# Computed sequence changes in an antibody Fv against a Streptomyces anti-sigma factor antagonist

The target was an anti-sigma factor antagonist from Streptomyces, possibly a single domain of it. Proteins of this family help control transcription by relieving the inhibition of sigma factors. All structures and binding outcomes described here were computed; none was measured.

Target sequence: MGIQETNTPSGQRRNHPVPGKLLVPGRHARSYLLRGVTVVELHGIIDLSSIPEIQAHTDAATIRSGVRVVVDLRPVEFLDCSTLGLLCRTQRRALERDGRLAVVCVRPWHLRILKAAGLLTLFEPVATLEDALEDGQ

The binder was an antibody Fv with a heavy chain (HC) and a light chain (LC). Numbering runs sequentially along each chain shown, so it does not follow antibody schemes.

Starting Fv: VH: QVQLQQPGAELVKPGASVKLSCKASGYSITSRTLNWVKQRPGQGLEWIGNINPYTGDINYNEKFKRKATLTVDTSSSTAYMQLSSLTSDDSAVYYCVRMVSDFHPRVYWGQGTLVTVSA VL: DIVMTQAAPSVSVTPGESVSISCRSSKSLLDLVGFTLLYWFLQRPGQSPQLLIYRVSRRYSGVPDRFSGSGSGTAFTLRISRVEAEDVGVYYCLQEFDSLLTFGAGTKLELK

Structure prediction before any mutation:
């Protein structure tokens, strides 16, 4: 895509952008770029009906090779099995493109759900966005 | 640079306890799980257990569940393993290891602490 | 509860030839998202172990393409082609499943 591009977010652009698809924030998801990492911030009560909106954001965040994506669950009030499936899909997409996913998750109840599903070790969530952005010097 | 610093050696008496330290630098200790590994002289590697300093989750190899106790002091960025009721079988090198469980893991080993149990 | 078996305690190989090292698990290592956390480490004499392969078949940064991993389910193989003197040491498989880790007993590579 596009003319590179000196420092454009997402990279992979064209001569006029329909680029890495700056998605309009929805009721349950907002995406933004921070230090070269795409952050997908989830909000509110997440269930099966909200998955198409959220998946659009996480799919867009994992479209390029070598992506670094953070899913931020701090604004989530409720999550269920559909949220866990979405996280797994996002991680698989990132891996397929030689990228990685970090998860920010602070609520003890949400951490217990991840543990009960056997996903706590797989995602190894962190408490802060700064920790998710840490690359190990 | 990520580093895990361990003391080089500990000499202890049978029946005593020892508390081994692993000081993390170059990253936030709460961002990754830390593992402990034993290696007796001339023998293979044994996983002892791990601790997630953020969630407090601790897992042990069943063999070491009554031997080792894992803790962390996040304010000093230091993880600890206490070994109790020491015998000659506990004489070994003990490593702390950071395994990052994403799809591009970075692995860091401490230099290891040689524990010698002798009368 | 998972036992990791490296049936050969040692292998001998002529420099420049290829060798394979086997590792078997007592149960399938396939996790809920379809990944297998199976690692291969090399410990050279007097050194800490170094990672060679992760997720069965992916080479760790800086590892020569002479090293390759394969396998699935319960059976895994590390292949080393064009063996060099620097490859001497003990090779361990390591599994991670359900937050528990287990090393194999190790396979020592020696040159003929």
């Amino acid at each position: 895509m596009g003319i590179q591009e000196t420092n454009t977010p997402s990279g992979q652009r064209r001569n006029h952008p329909v680029p890495g698809k700056l998605l309009v924030p929805g009721r349950h998801a907002r995406s933004y770029l921070l230090r070269g990492v795409t952050v997908v911030e989830l909000h509110g009560i997440i269930d099966l009906s909200s998955i198409p909106e959220i998946q659009a954001h996480t799919d867009a965040a994992t479209i390029r090779s070598g992506v670094r994506v953070v899913v931020d669950l701090r604004p989530v009030e409720f999550l269920d099995c559909s949220t866990l499936g979405l996280l797994c899909r996002t991680q698989r997409r990132a891996l397929e493109r030689d990228g990685r996913l970090a998860v920010v998750c602070v609520r003890p109840w949400h951490l217990r759900i991840l543990k009960a599903a056997g996903l706590l070790t797989l995602f190894e969530p962190v408490a802060t966005l700064e920790d998710a952005l840490e690359d190990g010097q | 640079q990520v580093q895990l610093q361990q003391p080089g050696a500990e000499l202890v008496k049978p029946g005593a306890s020892v508390k081994l330290s692993c000081k993390a630098s170059g990253y936030s200790i709460t961002s990754r799980t830390l593992n402990w590994v034993k290696q007796r002289p001339g023998q293979g590697l044994e996983w002892i257990g791990n601790i997630n300093p953020y969630t407090g989750d601790i897992n042990y190899n069943e063999k070491f569940k009554r031997k080792a106790t894992l803790t962390v002091d996040t304010s000093s960025s230091t993880a600890y393993m206490q070994l109790s009721s020491l015998t000659s079988d506990d004489s070994a090198v003990y490593y702390c290891v950071r395994m990052v469980s994403d799809f591009h893991p970075r692995v860091y080993w401490g230099q290891g602490t040689l524990v010698t149990v002798s009368a | 509860d998972i036992v990791m078996t490296q049936a050969a305690p040692s292998v001998s190989v002529t420099p420049g030839e290829s060798v394979s090292i086997s590792c078997r698990s007592s149960k399938s290592l396939l996790d809920l998202v379809g990944f297998t956390l199976l690692y291969w480490f090399l410990q050279r004499p007097g050194q800490s172990p170094q990672l060679l392969i992760y997720r069965v078949s992916r080479r760790y940064s800086g590892v020569p393409d002479r090293f390759s991993g394969s396998g699935s389910g319960t059976a895994f193989t590390l292949r080393i082609s064009r063996v060099e003197a620097e490859d001497v040491g003990v090779y361990y498989c390591l599994q991670e499943f359900d937050s528990l880790l287990t090393f194999g007993a190790g396979t020592k590579l020696e040159l003929k």

The site combined helical target residues, including Cys88, Gln91, Arg92, Leu95, Leu111 and Lys115, with loops around Asp98 and from Gly118 to Ala127. In the starting model, HC Tyr54 lay against Pro125, Val126 and Ala127, and its side chain hydrogen-bonded to the backbone of Cys105. HC Asp57 paired with Lys115, and LC Arg58 with Asp98. LC Phe35 covered Arg92 and Leu95. This Fv was the first reference.

## 1. HC N52G/S101Y, LC L32Y/G34S

HC Asn52 and Ser101 each lightly met target Glu124, LC Leu32 grazed Ala117 and Gly118, and LC Gly34 had no lasting contact. The mutant was predicted to destabilize the complex strongly, and the reference stood. The model did not place the mutant reliably, so new contacts cannot be read. The added bulk of two tyrosines may have crowded the interface, but the four changes were not separated.

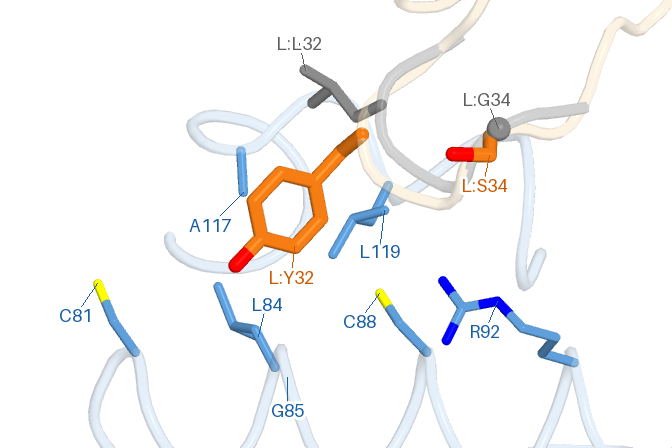
LC L32Y and G34S near target Cys88, Arg92, Ala117 and Leu119, with old side chains gray, new ones orange and target residues blue. These views use one predicted model apiece and draw its polar contacts as dashes; some don't hold up in repeat predictions, and the text doesn't count them.

## 2. HC S31N/R32N/T33K, LC S99N

HC Ser31 touched target Asp131 and hydrogen-bonded to Glu134. HC Arg32 lay against Glu124, which HC Thr33 engaged through both backbone and side chain. LC Ser99 hydrogen-bonded to Thr121. A large predicted destabilization followed, leaving the reference in place. No dependable arrangement emerged for the new residues. Replacing Arg32 with neutral asparagine probably removed a favorable charge near Glu124, though its share of the loss is unknown.

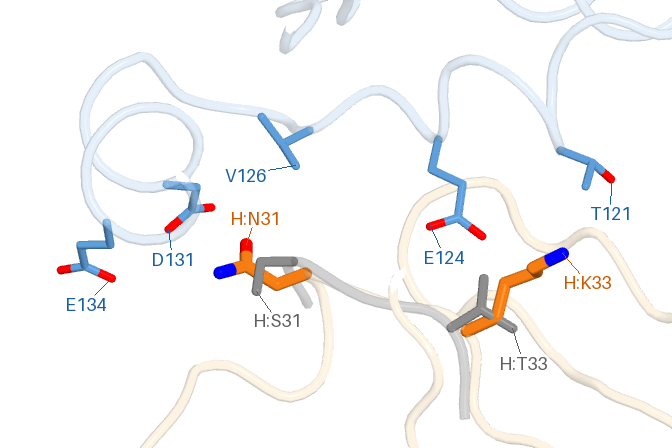
HC S31N and T33K near target Thr121, Glu124, Asp131 and Glu134.

## 3. HC Y27Q/T30W/Y54F, LC S99N

HC Tyr27 and Thr30 made slight contact with target Glu134 and Asp131 respectively. HC Tyr54 held the Cys105 backbone and covered Pro125 to Ala127, while LC Ser99 bonded to Thr121. This mutant, too, was predicted to destabilize the complex strongly, and it was set aside. Its binding mode was uncertain. Phenylalanine at HC 54 lacks the tyrosine hydroxyl, so loss of that hydrogen bond may have contributed.

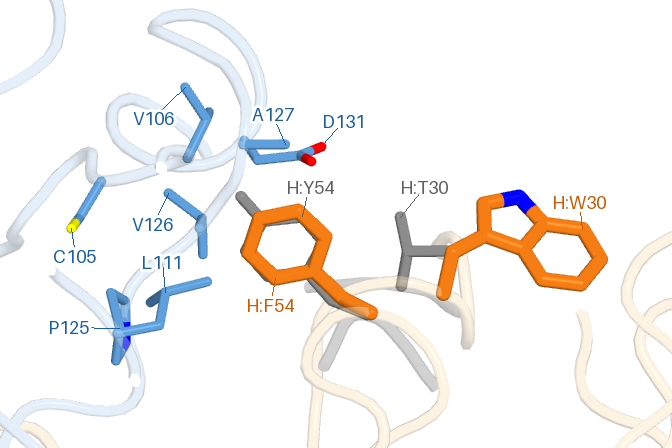
HC T30W and Y54F near target Cys105, Leu111, Pro125, Val126 and Asp131.

## 4. HC R32Y/S101L, LC V33Q/R55M

HC Arg32 contacted target Glu124, and HC Ser101 just reached it. LC Val33 sat against Cys88 and Leu122 while its backbone bonded to Arg92, and LC Arg55 lay on Leu95. The combination was predicted to destabilize the complex by a wide margin, so the reference was unchanged. The mutant's contacts could not be assigned, and they do not show which of the four changes mattered.

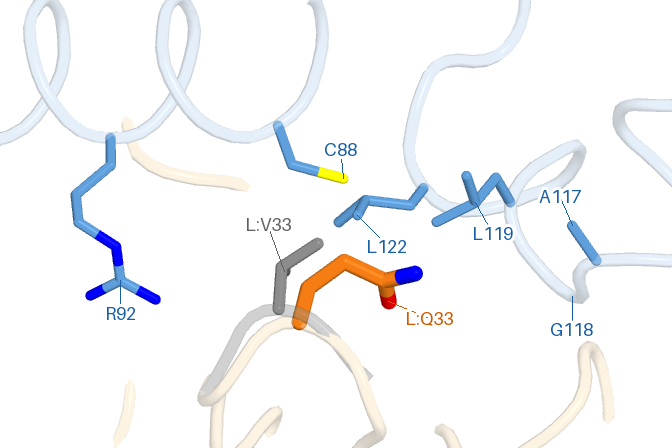
LC V33Q, with the mutant laid onto the reference's pose, near target Cys88, Arg92, Gly118 and Leu122.

## 5. HC S31E/D102E/F103H, LC F35Y

HC Ser31 neighbored target Asp131 and Glu134, HC Asp102 brushed Arg100, HC Phe103 covered Gln91, and LC Phe35 covered Arg92 and Leu95. The prediction was strong destabilization, and the reference held. No trustworthy pose was available for comparison. Glutamate at HC 31 would bring negative charge toward two acidic residues, a plausible source of repulsion, but three other changes accompanied it.

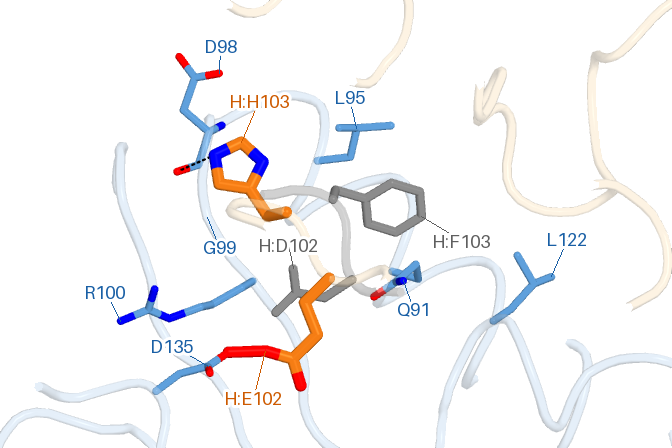
HC D102E and F103H near target Gln91, Leu95, Arg100 and Asp135.

## 6. HC Y27F/R32Q/T55Y, LC R55D

HC Tyr27 lightly met target Glu134, HC Arg32 touched Glu124, HC Thr55 rested on Leu111, and LC Arg55 rested on Leu95. Again the complex was predicted to be strongly destabilized, and none of the changes was carried forward. The new contacts remained unresolved. At LC 55, the shorter, charged aspartate probably suited Leu95 less well than the long arginine chain, but this was not tested alone.

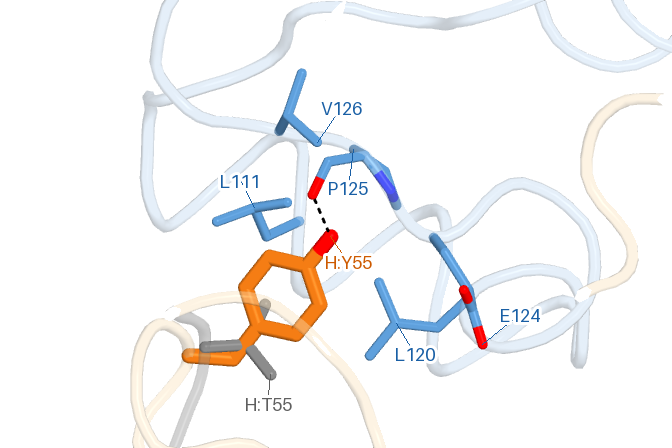
HC T55Y near target Leu111, Leu120, Glu124 and Pro125.

## 7. HC S28R, LC V33W/F35A/R55V

The HC Ser28 backbone bonded to target Glu134. LC Val33 met Cys88 and Leu122, with a backbone bond to Arg92; LC Phe35 covered Arg92 and Leu95, and LC Arg55 also touched Leu95. The mutant was predicted to destabilize the complex plainly, and the reference remained. Its placement was not reliable. Alanine at LC 35 offers far less surface than phenylalanine, which may have weakened cover over Leu95.

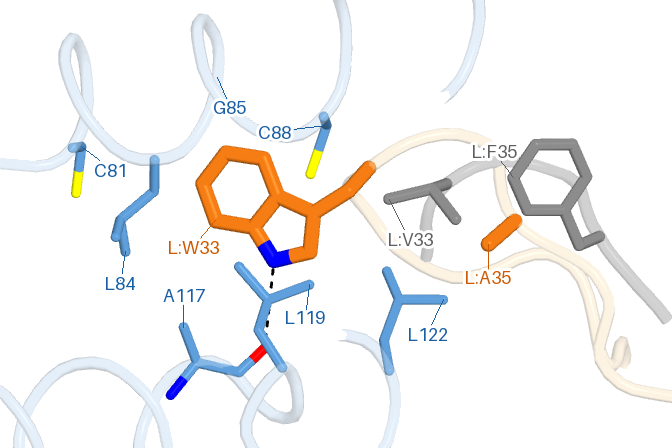
LC V33W and F35A near target Cys88, Ala117, Leu119 and Leu122.

## 8. HC R32V/Y54V/D102I, LC F35Y

HC Arg32 adjoined target Glu124. HC Tyr54 combined its Cys105 backbone bond with contacts to Pro125, Val126 and Ala127; HC Asp102 grazed Arg100, and LC Phe35 covered Arg92 and Leu95. Strong destabilization was predicted, so the reference persisted. The interface could not be modelled with confidence. Valine at HC 54 has neither an aromatic ring nor a hydroxyl, a likely but unisolated disadvantage.

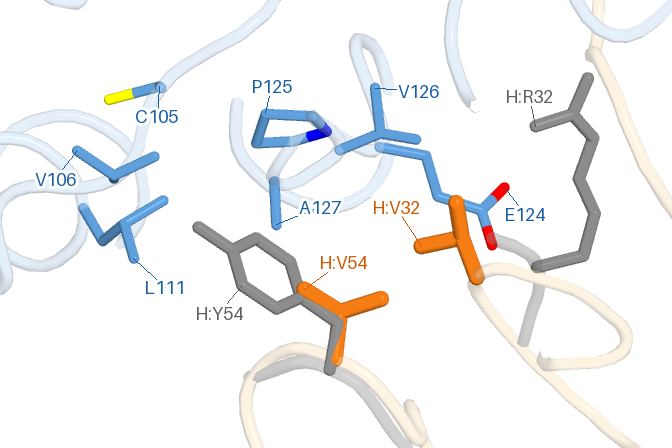
HC R32V and Y54V, with the mutant laid onto the reference's pose, near target Cys105, Glu124, Pro125 and Val126.

## 9. HC G26T/D57F, LC R58L/S99Y

HC Gly26 skimmed target Glu134 and Gln137. HC Asp57 formed a salt bridge with Lys115, LC Arg58 formed another with Asp98, and LC Ser99 hydrogen-bonded to Thr121. The mutant was predicted to destabilize the complex plainly and did not replace the reference. Its pose stayed unclear. Phenylalanine and leucine cannot form those two salt bridges, which probably hurt, although the changes came together.

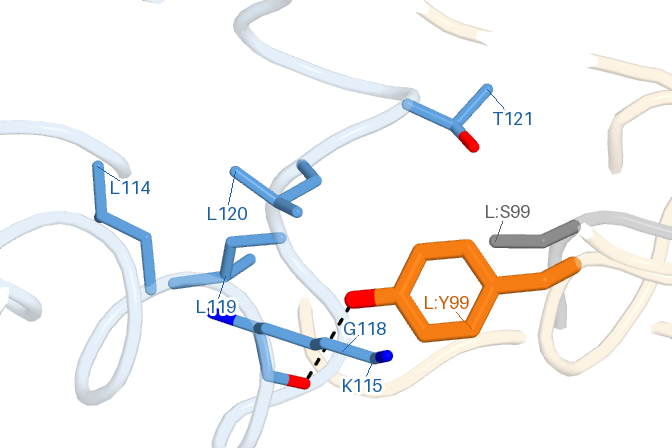
LC S99Y near target Lys115, Gly118, Leu120 and Thr121.

## 10. HC T55F

HC Thr55 touched only target Leu111. This single change was predicted to stabilize the complex, and the mutant became the reference. Phe55 reached Leu111, Leu120 and Pro125, and HC Arg32 gained a salt bridge with Glu134. The larger, nonpolar ring probably suited this greasy patch better than the small threonine.

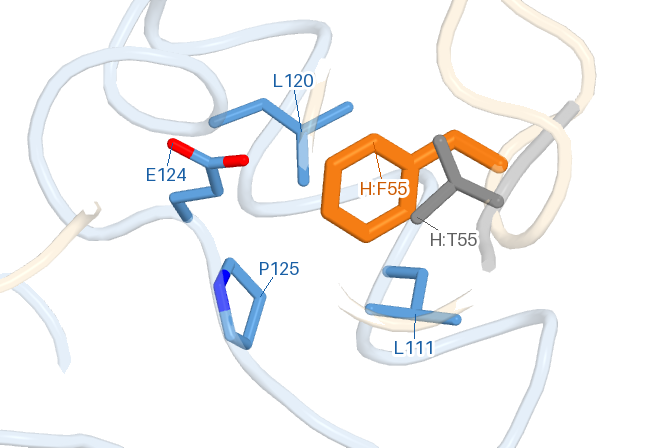
HC T55F near target Leu111, Leu120, Glu124 and Pro125.

## 11. HC T33R

HC Thr33 hydrogen-bonded to target Glu124 through its backbone and its side chain. Replacing it alone was predicted to destabilize the complex plainly, so the Phe55 reference stayed. Arg33 formed a salt bridge with Glu124, and HC Ser28 bonded to Asp131 and, by its backbone, to Glu134. However, HC Arg32 lost its bridge to Glu134. The new charge pair apparently did not repay what was given up.

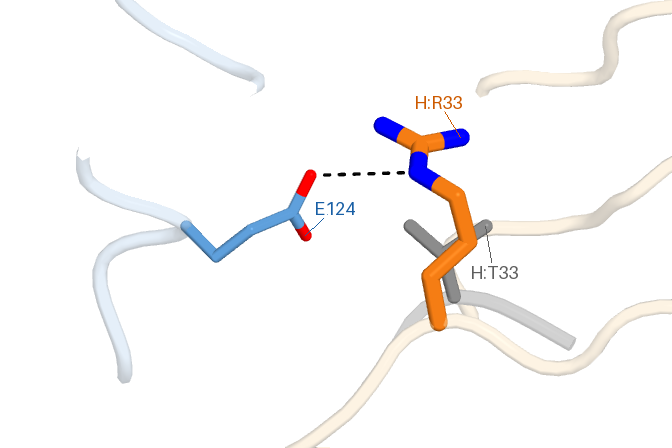
HC T33R beside target Glu124.

## 12. HC M99L, LC E96Y

HC Met99 barely met target Glu124, and LC Glu96 lay at the edge of Thr121. Together the changes were predicted to stabilize the complex, and both entered the reference. Leu99 had no lasting contact, while Tyr96 made light contact with Thr121 and Glu124. LC Leu32 gained Gly118 as LC Val33 lost Cys88. These modest shifts do not clearly explain the gain.

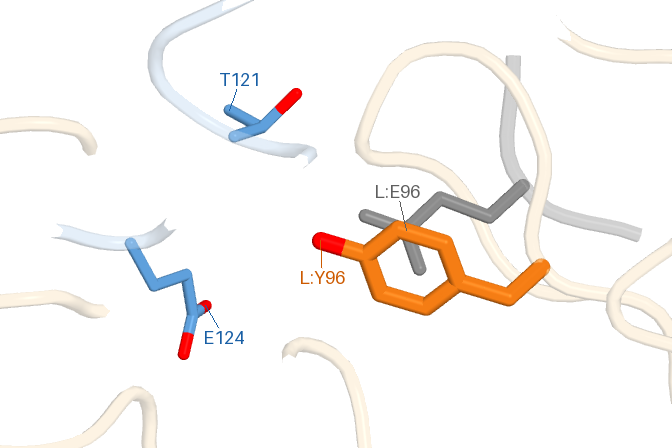
LC E96Y near target Thr121 and Glu124.

## 13. HC F103G/H104N, LC D31Y/V33N

HC Phe103 covered target Gln91 and Leu95, HC His104 lightly met Asp135, LC Asp31 touched Leu122, and LC Val33 contacted Gln91 and bonded to Arg92 by its backbone. The mutant was predicted to stabilize the complex and became the reference. Gly103 and Asn104 kept only slight contacts. Tyr31 stayed on Leu122; Asn33 hydrogen-bonded to Gln91, met Cys88 and Leu122, and retained the Arg92 bond. HC Arg98 also paired with Asp135. Asparagine's polar side chain plausibly suited Gln91, but the gain belongs to the group.

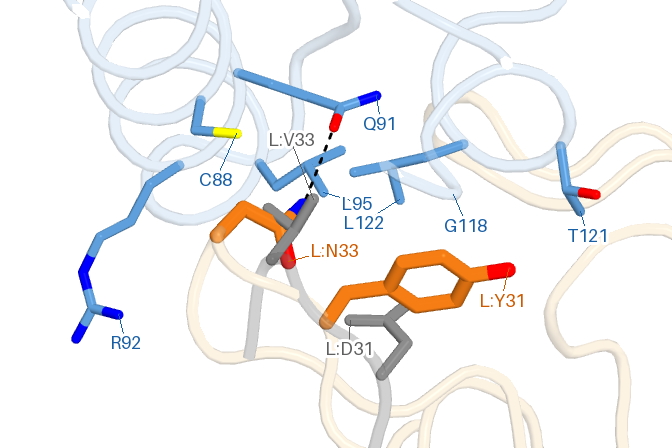
LC D31Y and V33N near target Cys88, Gln91, Arg92 and Leu122.

## 14. HC S101L/D102N/P105V, LC L101F

The HC Ser101 side chain hydrogen-bonded to the backbone of target Thr121. HC Asp102 sat near like-charged Asp135, while HC Pro105 and LC Leu101 had no lasting target contact. The set was predicted to stabilize the complex, and all four changes joined the reference. HC Leu101 moved onto Leu122; Asn102 bonded to Gln91 and to the backbone of the target's own Leu101. The HC Arg98 bridge to Asp135 was lost. Relief of the negative charge at HC 102 may have helped, but no change was isolated.

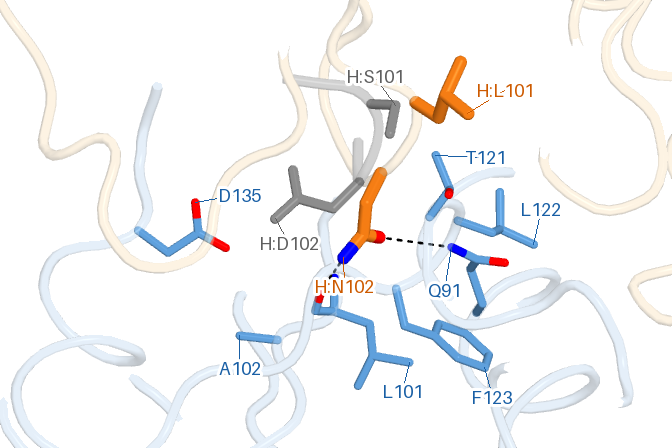
HC S101L and D102N near target Gln91, Leu101, Leu122 and Asp135.

## 15. LC Y31D

The LC Tyr31 side chain hydrogen-bonded to the backbone of target Gly118 and covered Gly118, Leu119 and Leu122. Returning this one residue to aspartate was predicted to destabilize the complex strongly, so Tyr31 was retained. Asp31 only brushed Leu122. LC Ser99 gained a bond to Thr121, but HC Thr33 lost its contact there. The smaller, charged side chain probably could not replace tyrosine's broad cover.

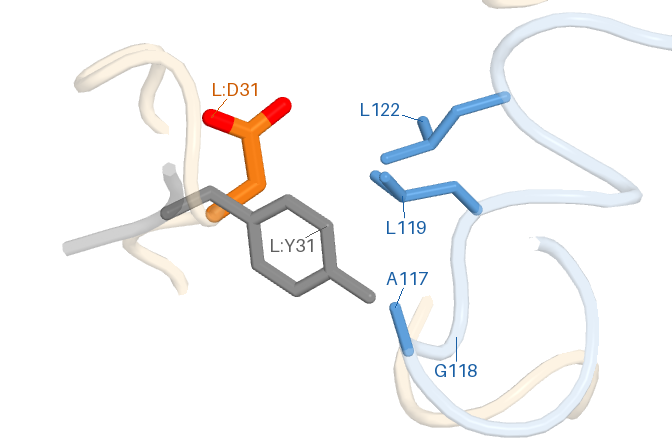
LC Y31D near target Ala117, Gly118, Leu119 and Leu122.

## 16. HC T33A

HC Thr33 lay against target Thr121, and its backbone hydrogen-bonded to Glu124. The single change was predicted to destabilize the complex strongly, and the reference kept threonine. Ala33 had no lasting contact, and the binding pose shifted. HC Tyr54 lost Leu111 and Pro125, although HC Asn102 gained bonds to the backbones of Thr121 and Leu122. Alanine's smaller side chain probably left Thr121 poorly covered.

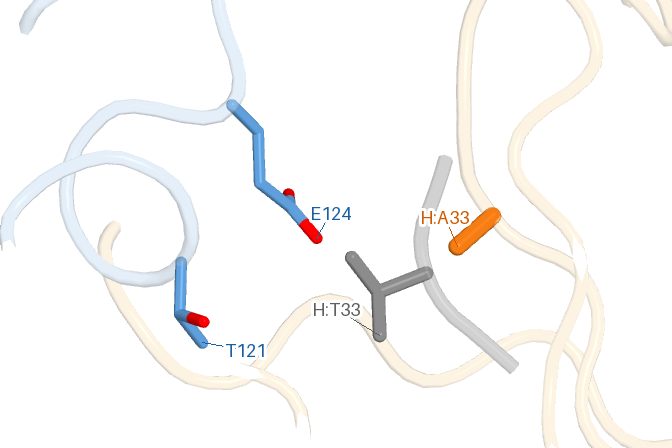
HC T33A near target Thr121 and Glu124.

## The best design and what this target wants

The best design overall was the reference established in trial 14, predicted to stabilize the complex far more than the starting Fv.

Final Fv: VH: QVQLQQPGAELVKPGASVKLSCKASGYSITSRTLNWVKQRPGQGLEWIGNINPYFGDINYNEKFKRKATLTVDTSSSTAYMQLSSLTSDDSAVYYCVRLVLNGNVRVYWGQGTLVTVSA VL: DIVMTQAAPSVSVTPGESVSISCRSSKSLLYLNGFTLLYWFLQRPGQSPQLLIYRVSRRYSGVPDRFSGSGSGTAFTLRISRVEAEDVGVYYCLQYFDSLFTFGAGTKLELK

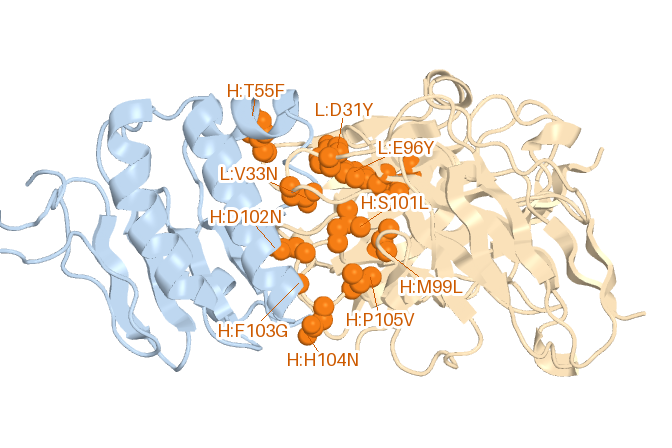
The whole final complex, with the target pale blue, the binder pale orange and side chains that differ from the start shown as orange spheres.

The predictions favor a large aromatic residue at HC 55, against target Pro108, Leu111 and Arg112, and tyrosine at LC 31, over Gly118, Leu119 and Leu122. They favor threonine at HC 33 over arginine or alanine. These preferences rest on single changes, each tested in its own background.

Other lessons are less certain because changes were grouped. Tyrosine at HC 54 combined nonpolar cover with a hydrogen bond, and both replacements appeared in destabilized mutants. Arginine at HC 32 suited the acidic surroundings, while HC Asp57 and LC Arg58 matched Lys115 and Asp98. LC Phe35 and Arg55 covered Leu95. Asparagines at HC 102 and LC 33 could both bond to Gln91, and HC Leu101 met Leu122.

The predictions advise against shrinking the side chains over the Gly118 to Leu122 loop, giving up the matched charges, or adding negative charge near Asp131, Glu134 and Asp135, though this last caution is mainly an inference from charge.